The binder covered a mostly helical surface of the DUF2203 domain-containing protein from a Chloroflexota bacterium, where a row of arginines ran beside a patch of nonpolar side chains. All structures and binding outcomes described here came from computational prediction, and none was measured in an experiment.

The target sequence was: MDSFDRYFTEEEANALLEELLPDIELLISTRNRIVEIQPEFDSGLQKALGNGGSHATGELLILMGRIQRLVERIQRTGALVKNLEQGLLDFPAEREGRTVYLCWQYGEPTVAYWHDIDAGFAGRQPL

The starting design, a minibinder of 76 residues, was: PTERQRVEEEIQRITAAAARSPEGASPEQARELARLDRRYAELYAEEIVQIGREQGIEAGLRAMAKLVRLILFGVD

The binder's first two helices faced the target's Arg66, Arg69, Arg73 and Arg76, while its third laid Leu67, Leu70 and Ile71 against the nonpolar patch. Each candidate was made by swapping binder residues in the incumbent, the best design up to that point.

The first candidate, Ile71Glu, was predicted to bind far worse than the starting design. On the third helix, Ile71 had rested against the target's Ile34, Met64 and Ile67, with a backbone hydrogen bond to Arg31. The candidate could not be placed reliably on the target, probably because a carboxylate pays heavily for giving up water among nonpolar groups. The swap was dropped.

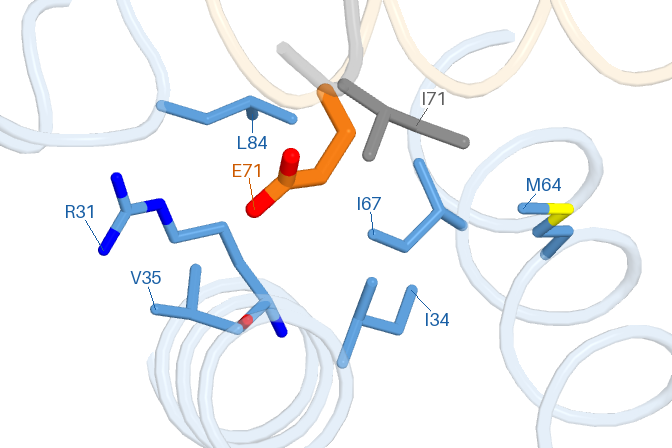
Ile71Glu is shown with target Arg31, Ile34, Met64 and Ile67, with the old side chain in gray, the new one in orange and target residues in blue. Dashes in these pictures mark polar contacts in a single prediction; the discussion ignores those that don't recur across predictions.

With Gln12Arg and Asp37Lys together, computed binding went down sharply, and neither was kept. Gln12, on the first helix, had touched and hydrogen-bonded to target Arg73. Asp37, on the second, had met target Ile62 and formed salt bridges with Arg66 and Arg69. No dependable complex emerged, but both swaps put positive charge where arginines had been the partners, making repulsion a likely cause.

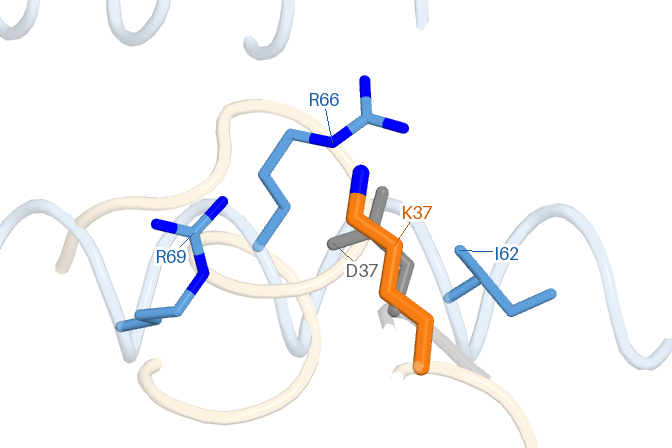
Asp37Lys is overlaid on the incumbent's pose beside target Ile62, Arg66 and Arg69.

A candidate carrying Gln12Leu and Tyr44Arg was expected to be a much weaker binder and was set aside. Leucine could not reproduce the hydrogen bond to target Arg73, and the second helix traded a ring lying against target Gln68 for a flexible, positive side chain. Either change might have done the harm, and the new contacts remained uncertain.

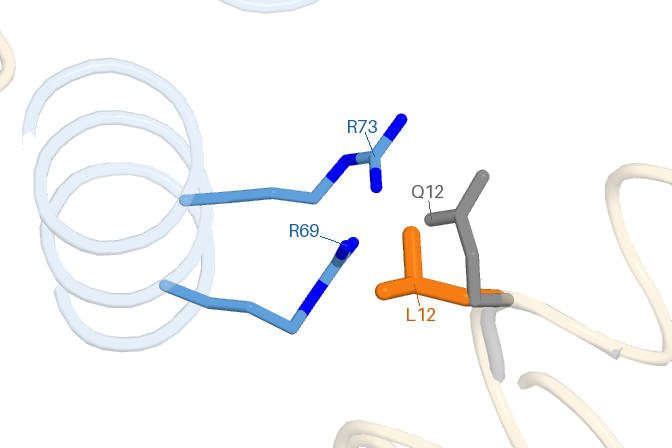
Gln12Leu is superimposed on the incumbent's pose near target Arg69 and Arg73.

Ile71Tyr lowered predicted affinity, leaving the incumbent unchanged. Its binding mode was unresolved, although the penalty was smaller than with glutamate. This suggested that the site formed by target Ile34, Met64 and Ile67 tolerated a bulky ring with a hydroxyl better than a charge, yet preferred the compact isoleucine to both.

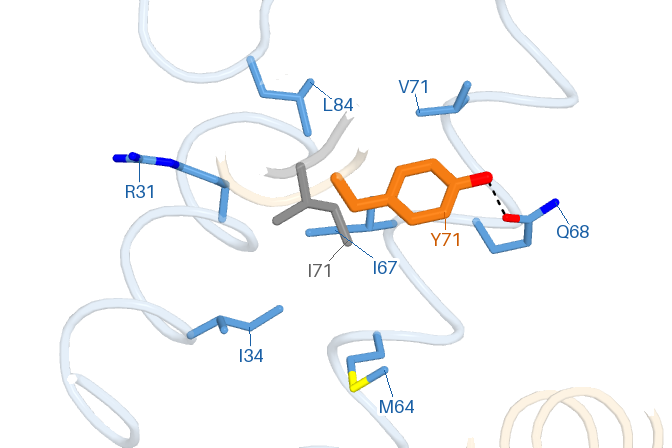
Ile71Tyr appears among target Arg31, Ile34, Met64 and Ile67.

The first-helix pair Arg4His and Glu8Tyr was predicted to bind worse and was discarded. Arg4 had formed a salt bridge with target Glu72, while Glu8 had leaned on target Arg69 and paired with Arg76. Largely neutral rings would give up both charge pairs, a plausible explanation even without a trustworthy model of the complex.

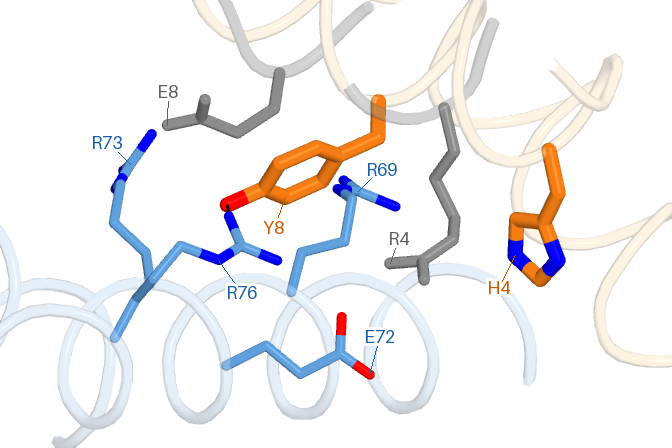
Arg4His and Glu8Tyr are drawn with target Arg69, Glu72, Arg73 and Arg76.

Computed binding went down with Tyr40Asn, so tyrosine stayed. From the second helix, its ring had covered target Gly65 and Arg69, and it had hydrogen-bonded to Glu72. A glycine leaves a hollow on a helix that a large side chain can fill. Asparagine was probably too short to do both jobs, and the candidate found no well-defined position.

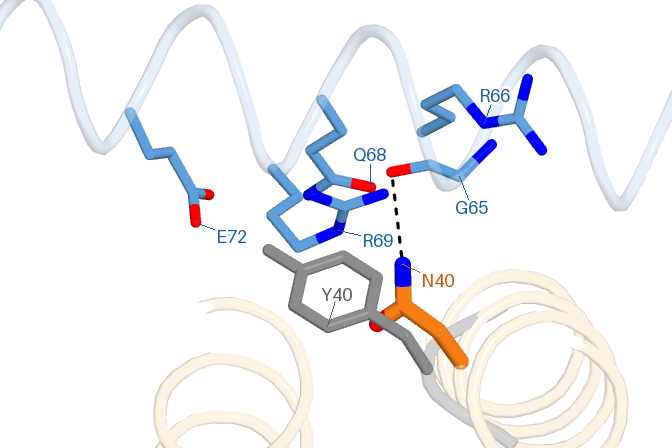
Tyr40Asn is seen opposite target Gly65, Arg69 and Glu72.

Combining Ile11Tyr with Ile71Tyr gave a candidate expected to be a weaker binder, and it was not retained. Ile11, on the first helix, had touched target Arg69, and Ile71 had occupied the nonpolar patch. Neither tyrosine could be located with confidence. Because Ile71Tyr alone had caused a similar decline, the result said little about position 11.

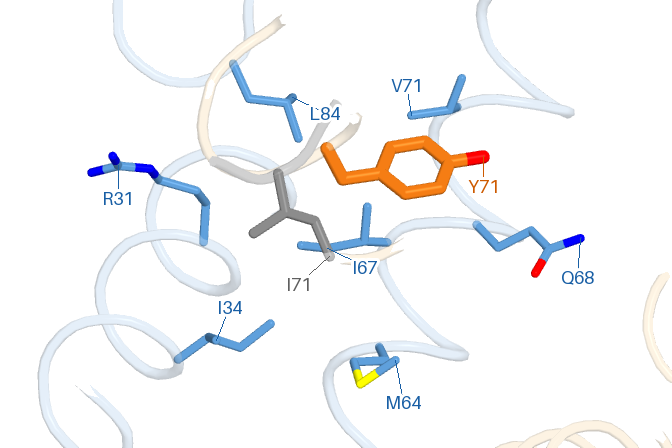
The Ile71Tyr swap of this pair is shown near target Arg31, Ile34, Met64 and Ile67.

When Ala41Lys was paired with Val75Ile, predicted affinity fell steeply, and the starting design remained the incumbent. Ala41, on the second helix, had sat against target Leu61 and Ile62. Val75, in the binder's tail, had made a main-chain hydrogen bond with target Lys82, which isoleucine could in principle preserve. Suspicion therefore fell on a long, positive lysine near the arginine row, but the swaps were not separated and the complex was poorly defined.

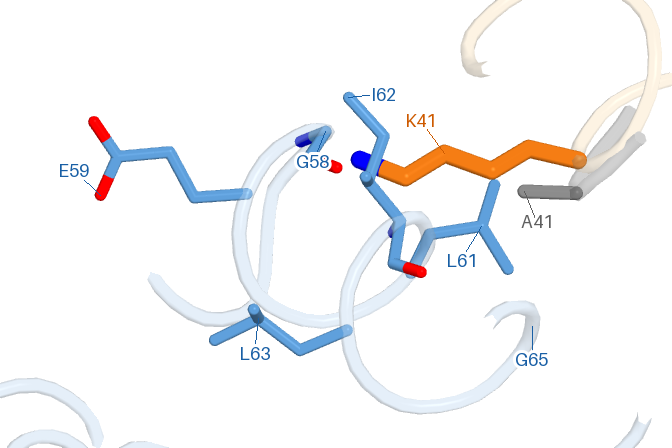
Ala41Lys is laid onto the incumbent's pose next to target Leu61, Ile62 and Gly65.

The candidate with Asp37Glu and Tyr44Phe was predicted to bind better and became the incumbent. Glu37 kept the salt bridges to target Arg66 and Arg69 while losing contact with Ile62, and Phe44 still lay against target Gln68. Binder Tyr40 also gained a hydrogen bond to the backbone of target Arg69. Preserving the charge and the ring while adjusting their dimensions may have eased the fit, though neither swap could be credited alone.

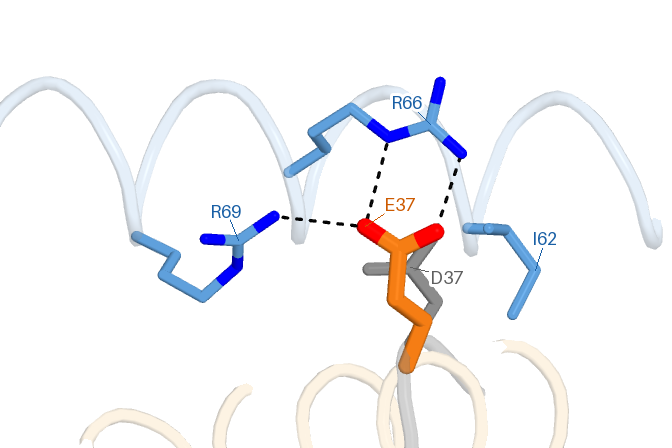
Asp37Glu is shown facing target Ile62, Arg66 and Arg69.

Glu8Val with Ile11Ala sent computed binding far down, and both were dropped. In the incumbent, Glu8 had bridged to target Arg73 and Arg76, and both Glu8 and Ile11 had touched Arg69. No reliable arrangement was found for the smaller, uncharged pair, which presumably sacrificed both electrostatic attraction and contact surface.

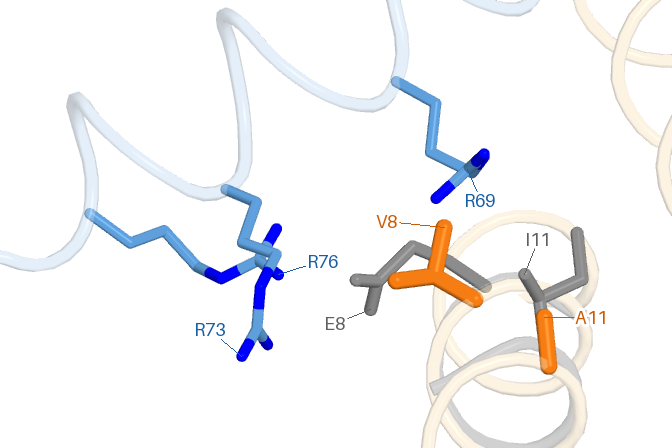
Glu8Val and Ile11Ala are overlaid on the incumbent's pose with target Arg69, Arg73 and Arg76.

Predicted affinity fell with Ile11Leu and Val68Leu, so the incumbent stood. Leu11 still touched target Arg69. On the third helix, Leu68 pressed against target Met64, where valine had only grazed Met64 and Phe41. However, binder Gln12 lost its hydrogen bond to target Arg73. That loss may have mattered, since the contacts at the swapped positions did not explain the decline.

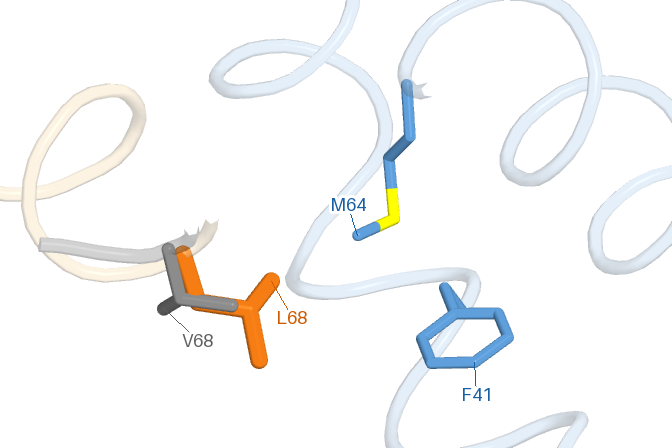
Val68Leu is drawn beside target Phe41 and Met64.

A candidate bearing Glu37Asp and Phe44Leu was predicted to bind far worse and was rejected. It shortened the acid paired with target Arg66 and Arg69, removed the ring from target Gln68, and yielded no convincing complex. Aspartate had made those salt bridges in the starting design, so loss of the ring was the likelier cause, although it was not tested alone.

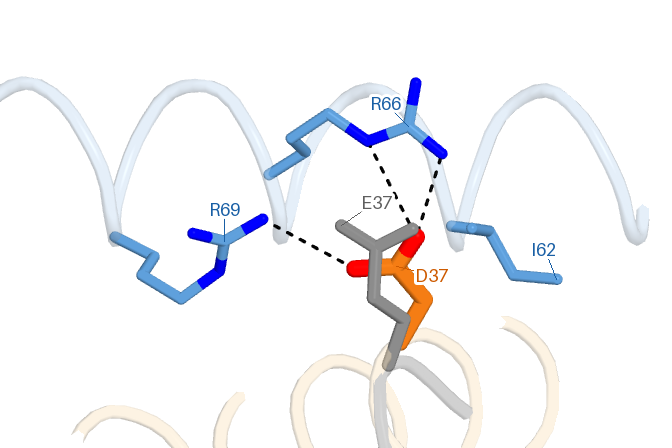
Glu37Asp appears with target Ile62, Arg66 and Arg69.

With Leu72Tyr, computed binding went up, and the swap was carried forward. On the third helix, leucine had only brushed target Arg31, Val35 and Gln38. Tyrosine settled against Val35 and Phe41 and hydrogen-bonded to the backbone of Gln38, while binder Leu70 gained contact with target Val81. The side chain that had been unfavorable at the already snug position 71 apparently found unused room one residue along.

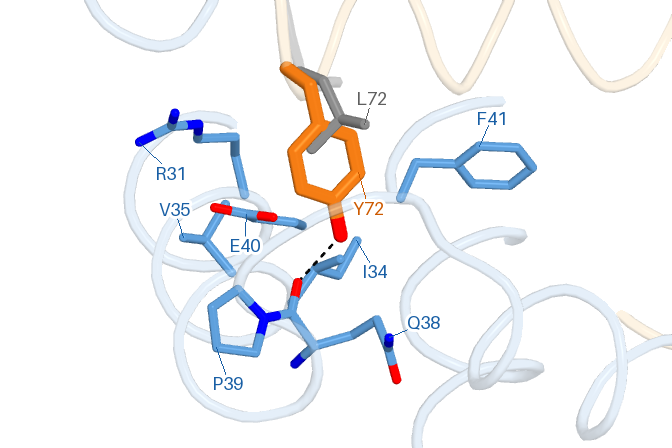
Leu72Tyr is shown among target Arg31, Val35, Gln38 and Phe41.

Phe44Asp and Leu67Trp together were expected to make a far weaker binder, and neither was adopted. Phe44 had covered target Gln68, and Leu67 had fitted against target Met64, Ile67 and Gln68. Aspartate removed the aromatic surface, and tryptophan may have crowded a filled site. With the binder's placement uncertain, both remained possible causes.

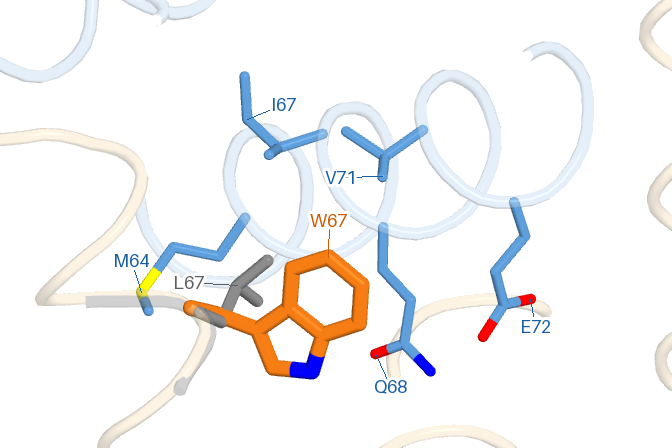
Leu67Trp is seen against target Met64, Ile67 and Gln68.

For Gln12Glu with Ala41Asp, predicted affinity rose greatly, making this candidate the incumbent. Position 12 exchanged its hydrogen bond to target Arg73 for close contact and a salt bridge with Arg76. Position 41 moved from target Leu61 and Ile62 to Gly65 and Arg66, forming salt bridges with Arg66 and Arg69.

Neighboring contacts changed as well. Binder Glu37 gained contact with target Arg69 and a salt bridge to Arg73. Binder Arg4 lost its bridge to target Glu72, and binder Glu8 left target Arg69 and Arg73 and came near the like-charged Glu72. Fuller pairing with the arginine row seemingly outweighed these costs, though each swap's share was unknown.

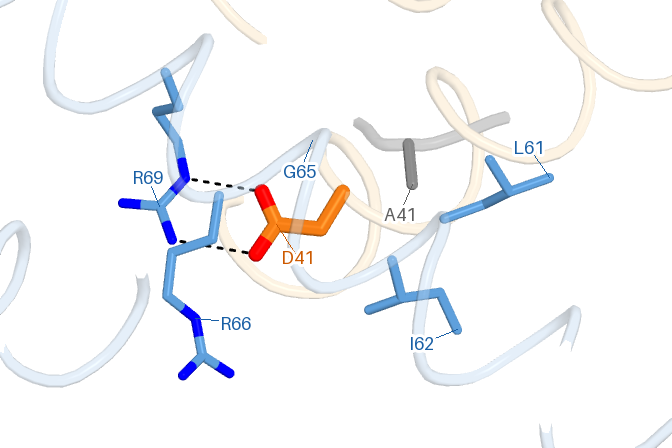
Ala41Asp is drawn with target Leu61, Ile62, Gly65, Arg66 and Arg69.

The combination of Asp41Ala and Tyr72Val was predicted to bind much worse and was not kept. Ala41 touched target Ile62 but gave up the bridges to Arg66 and Arg69. Val72 still met target Phe41 and made a backbone hydrogen bond to Arg31, but the bond to Gln38 was gone. The binder also shifted: its Arg4 regained target Glu72 and its Glu8 and Ile11 returned to target Arg69, while its Glu12 no longer lay against target Arg76 and its Glu37 lost packing with target Arg69 and the bridge to Arg73. The recovered contacts apparently could not offset the losses.

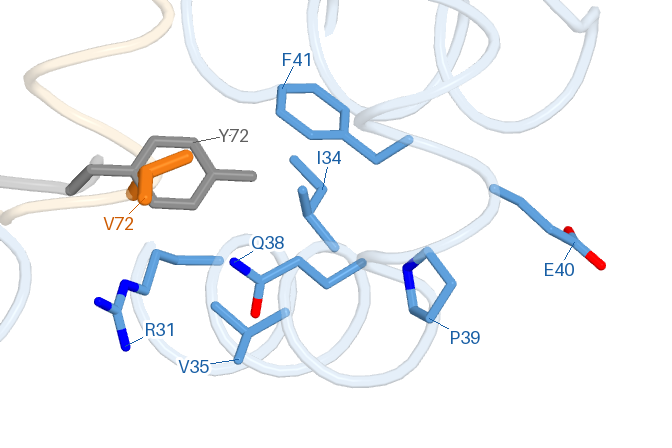
Tyr72Val is shown near target Arg31, Val35, Gln38 and Phe41.

The best design overall carried Gln12Glu, Asp37Glu, Ala41Asp, Tyr44Phe and Leu72Tyr, and was expected to be a far stronger binder than the starting design.

Its sequence was: PTERQRVEEEIERITAAAARSPEGASPEQARELARLERRYDELFAEEIVQIGREQGIEAGLRAMAKLVRLIYFGVD

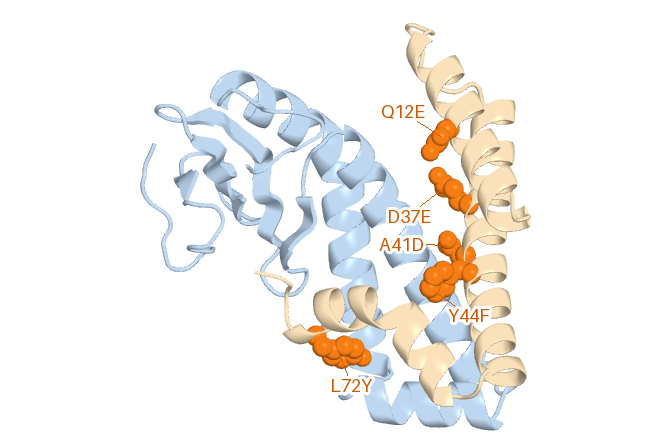
The whole final complex is shown with the target in pale blue, the binder in pale orange and the side chains that differ from the start as orange spheres.

The predictions favored a binder that met the target's arginine row with acids, at binder positions 8, 12, 37 and 41. Beside these they favored aromatic rings, with tyrosine at 40 reaching target Arg69 and Glu72, and phenylalanine at 44 covering target Met64, Gly65 and Gln68. The nonpolar patch was best served by the binder's aliphatic Leu67 and Ile71, with Tyr72 extending to target Phe41 and the backbone of Gln38. Binder Leu70 and Val75 added packing and main-chain hydrogen bonds to target Leu84 and Lys82, although their side-chain needs were not isolated.

The predictions disfavored an acid or a bulky ring at binder position 71 and a short polar side chain at 40. On the less direct evidence of paired swaps, they also argued against positive charge facing the arginines, removal of the acids, loss of the ring at 44 and extra bulk at 67.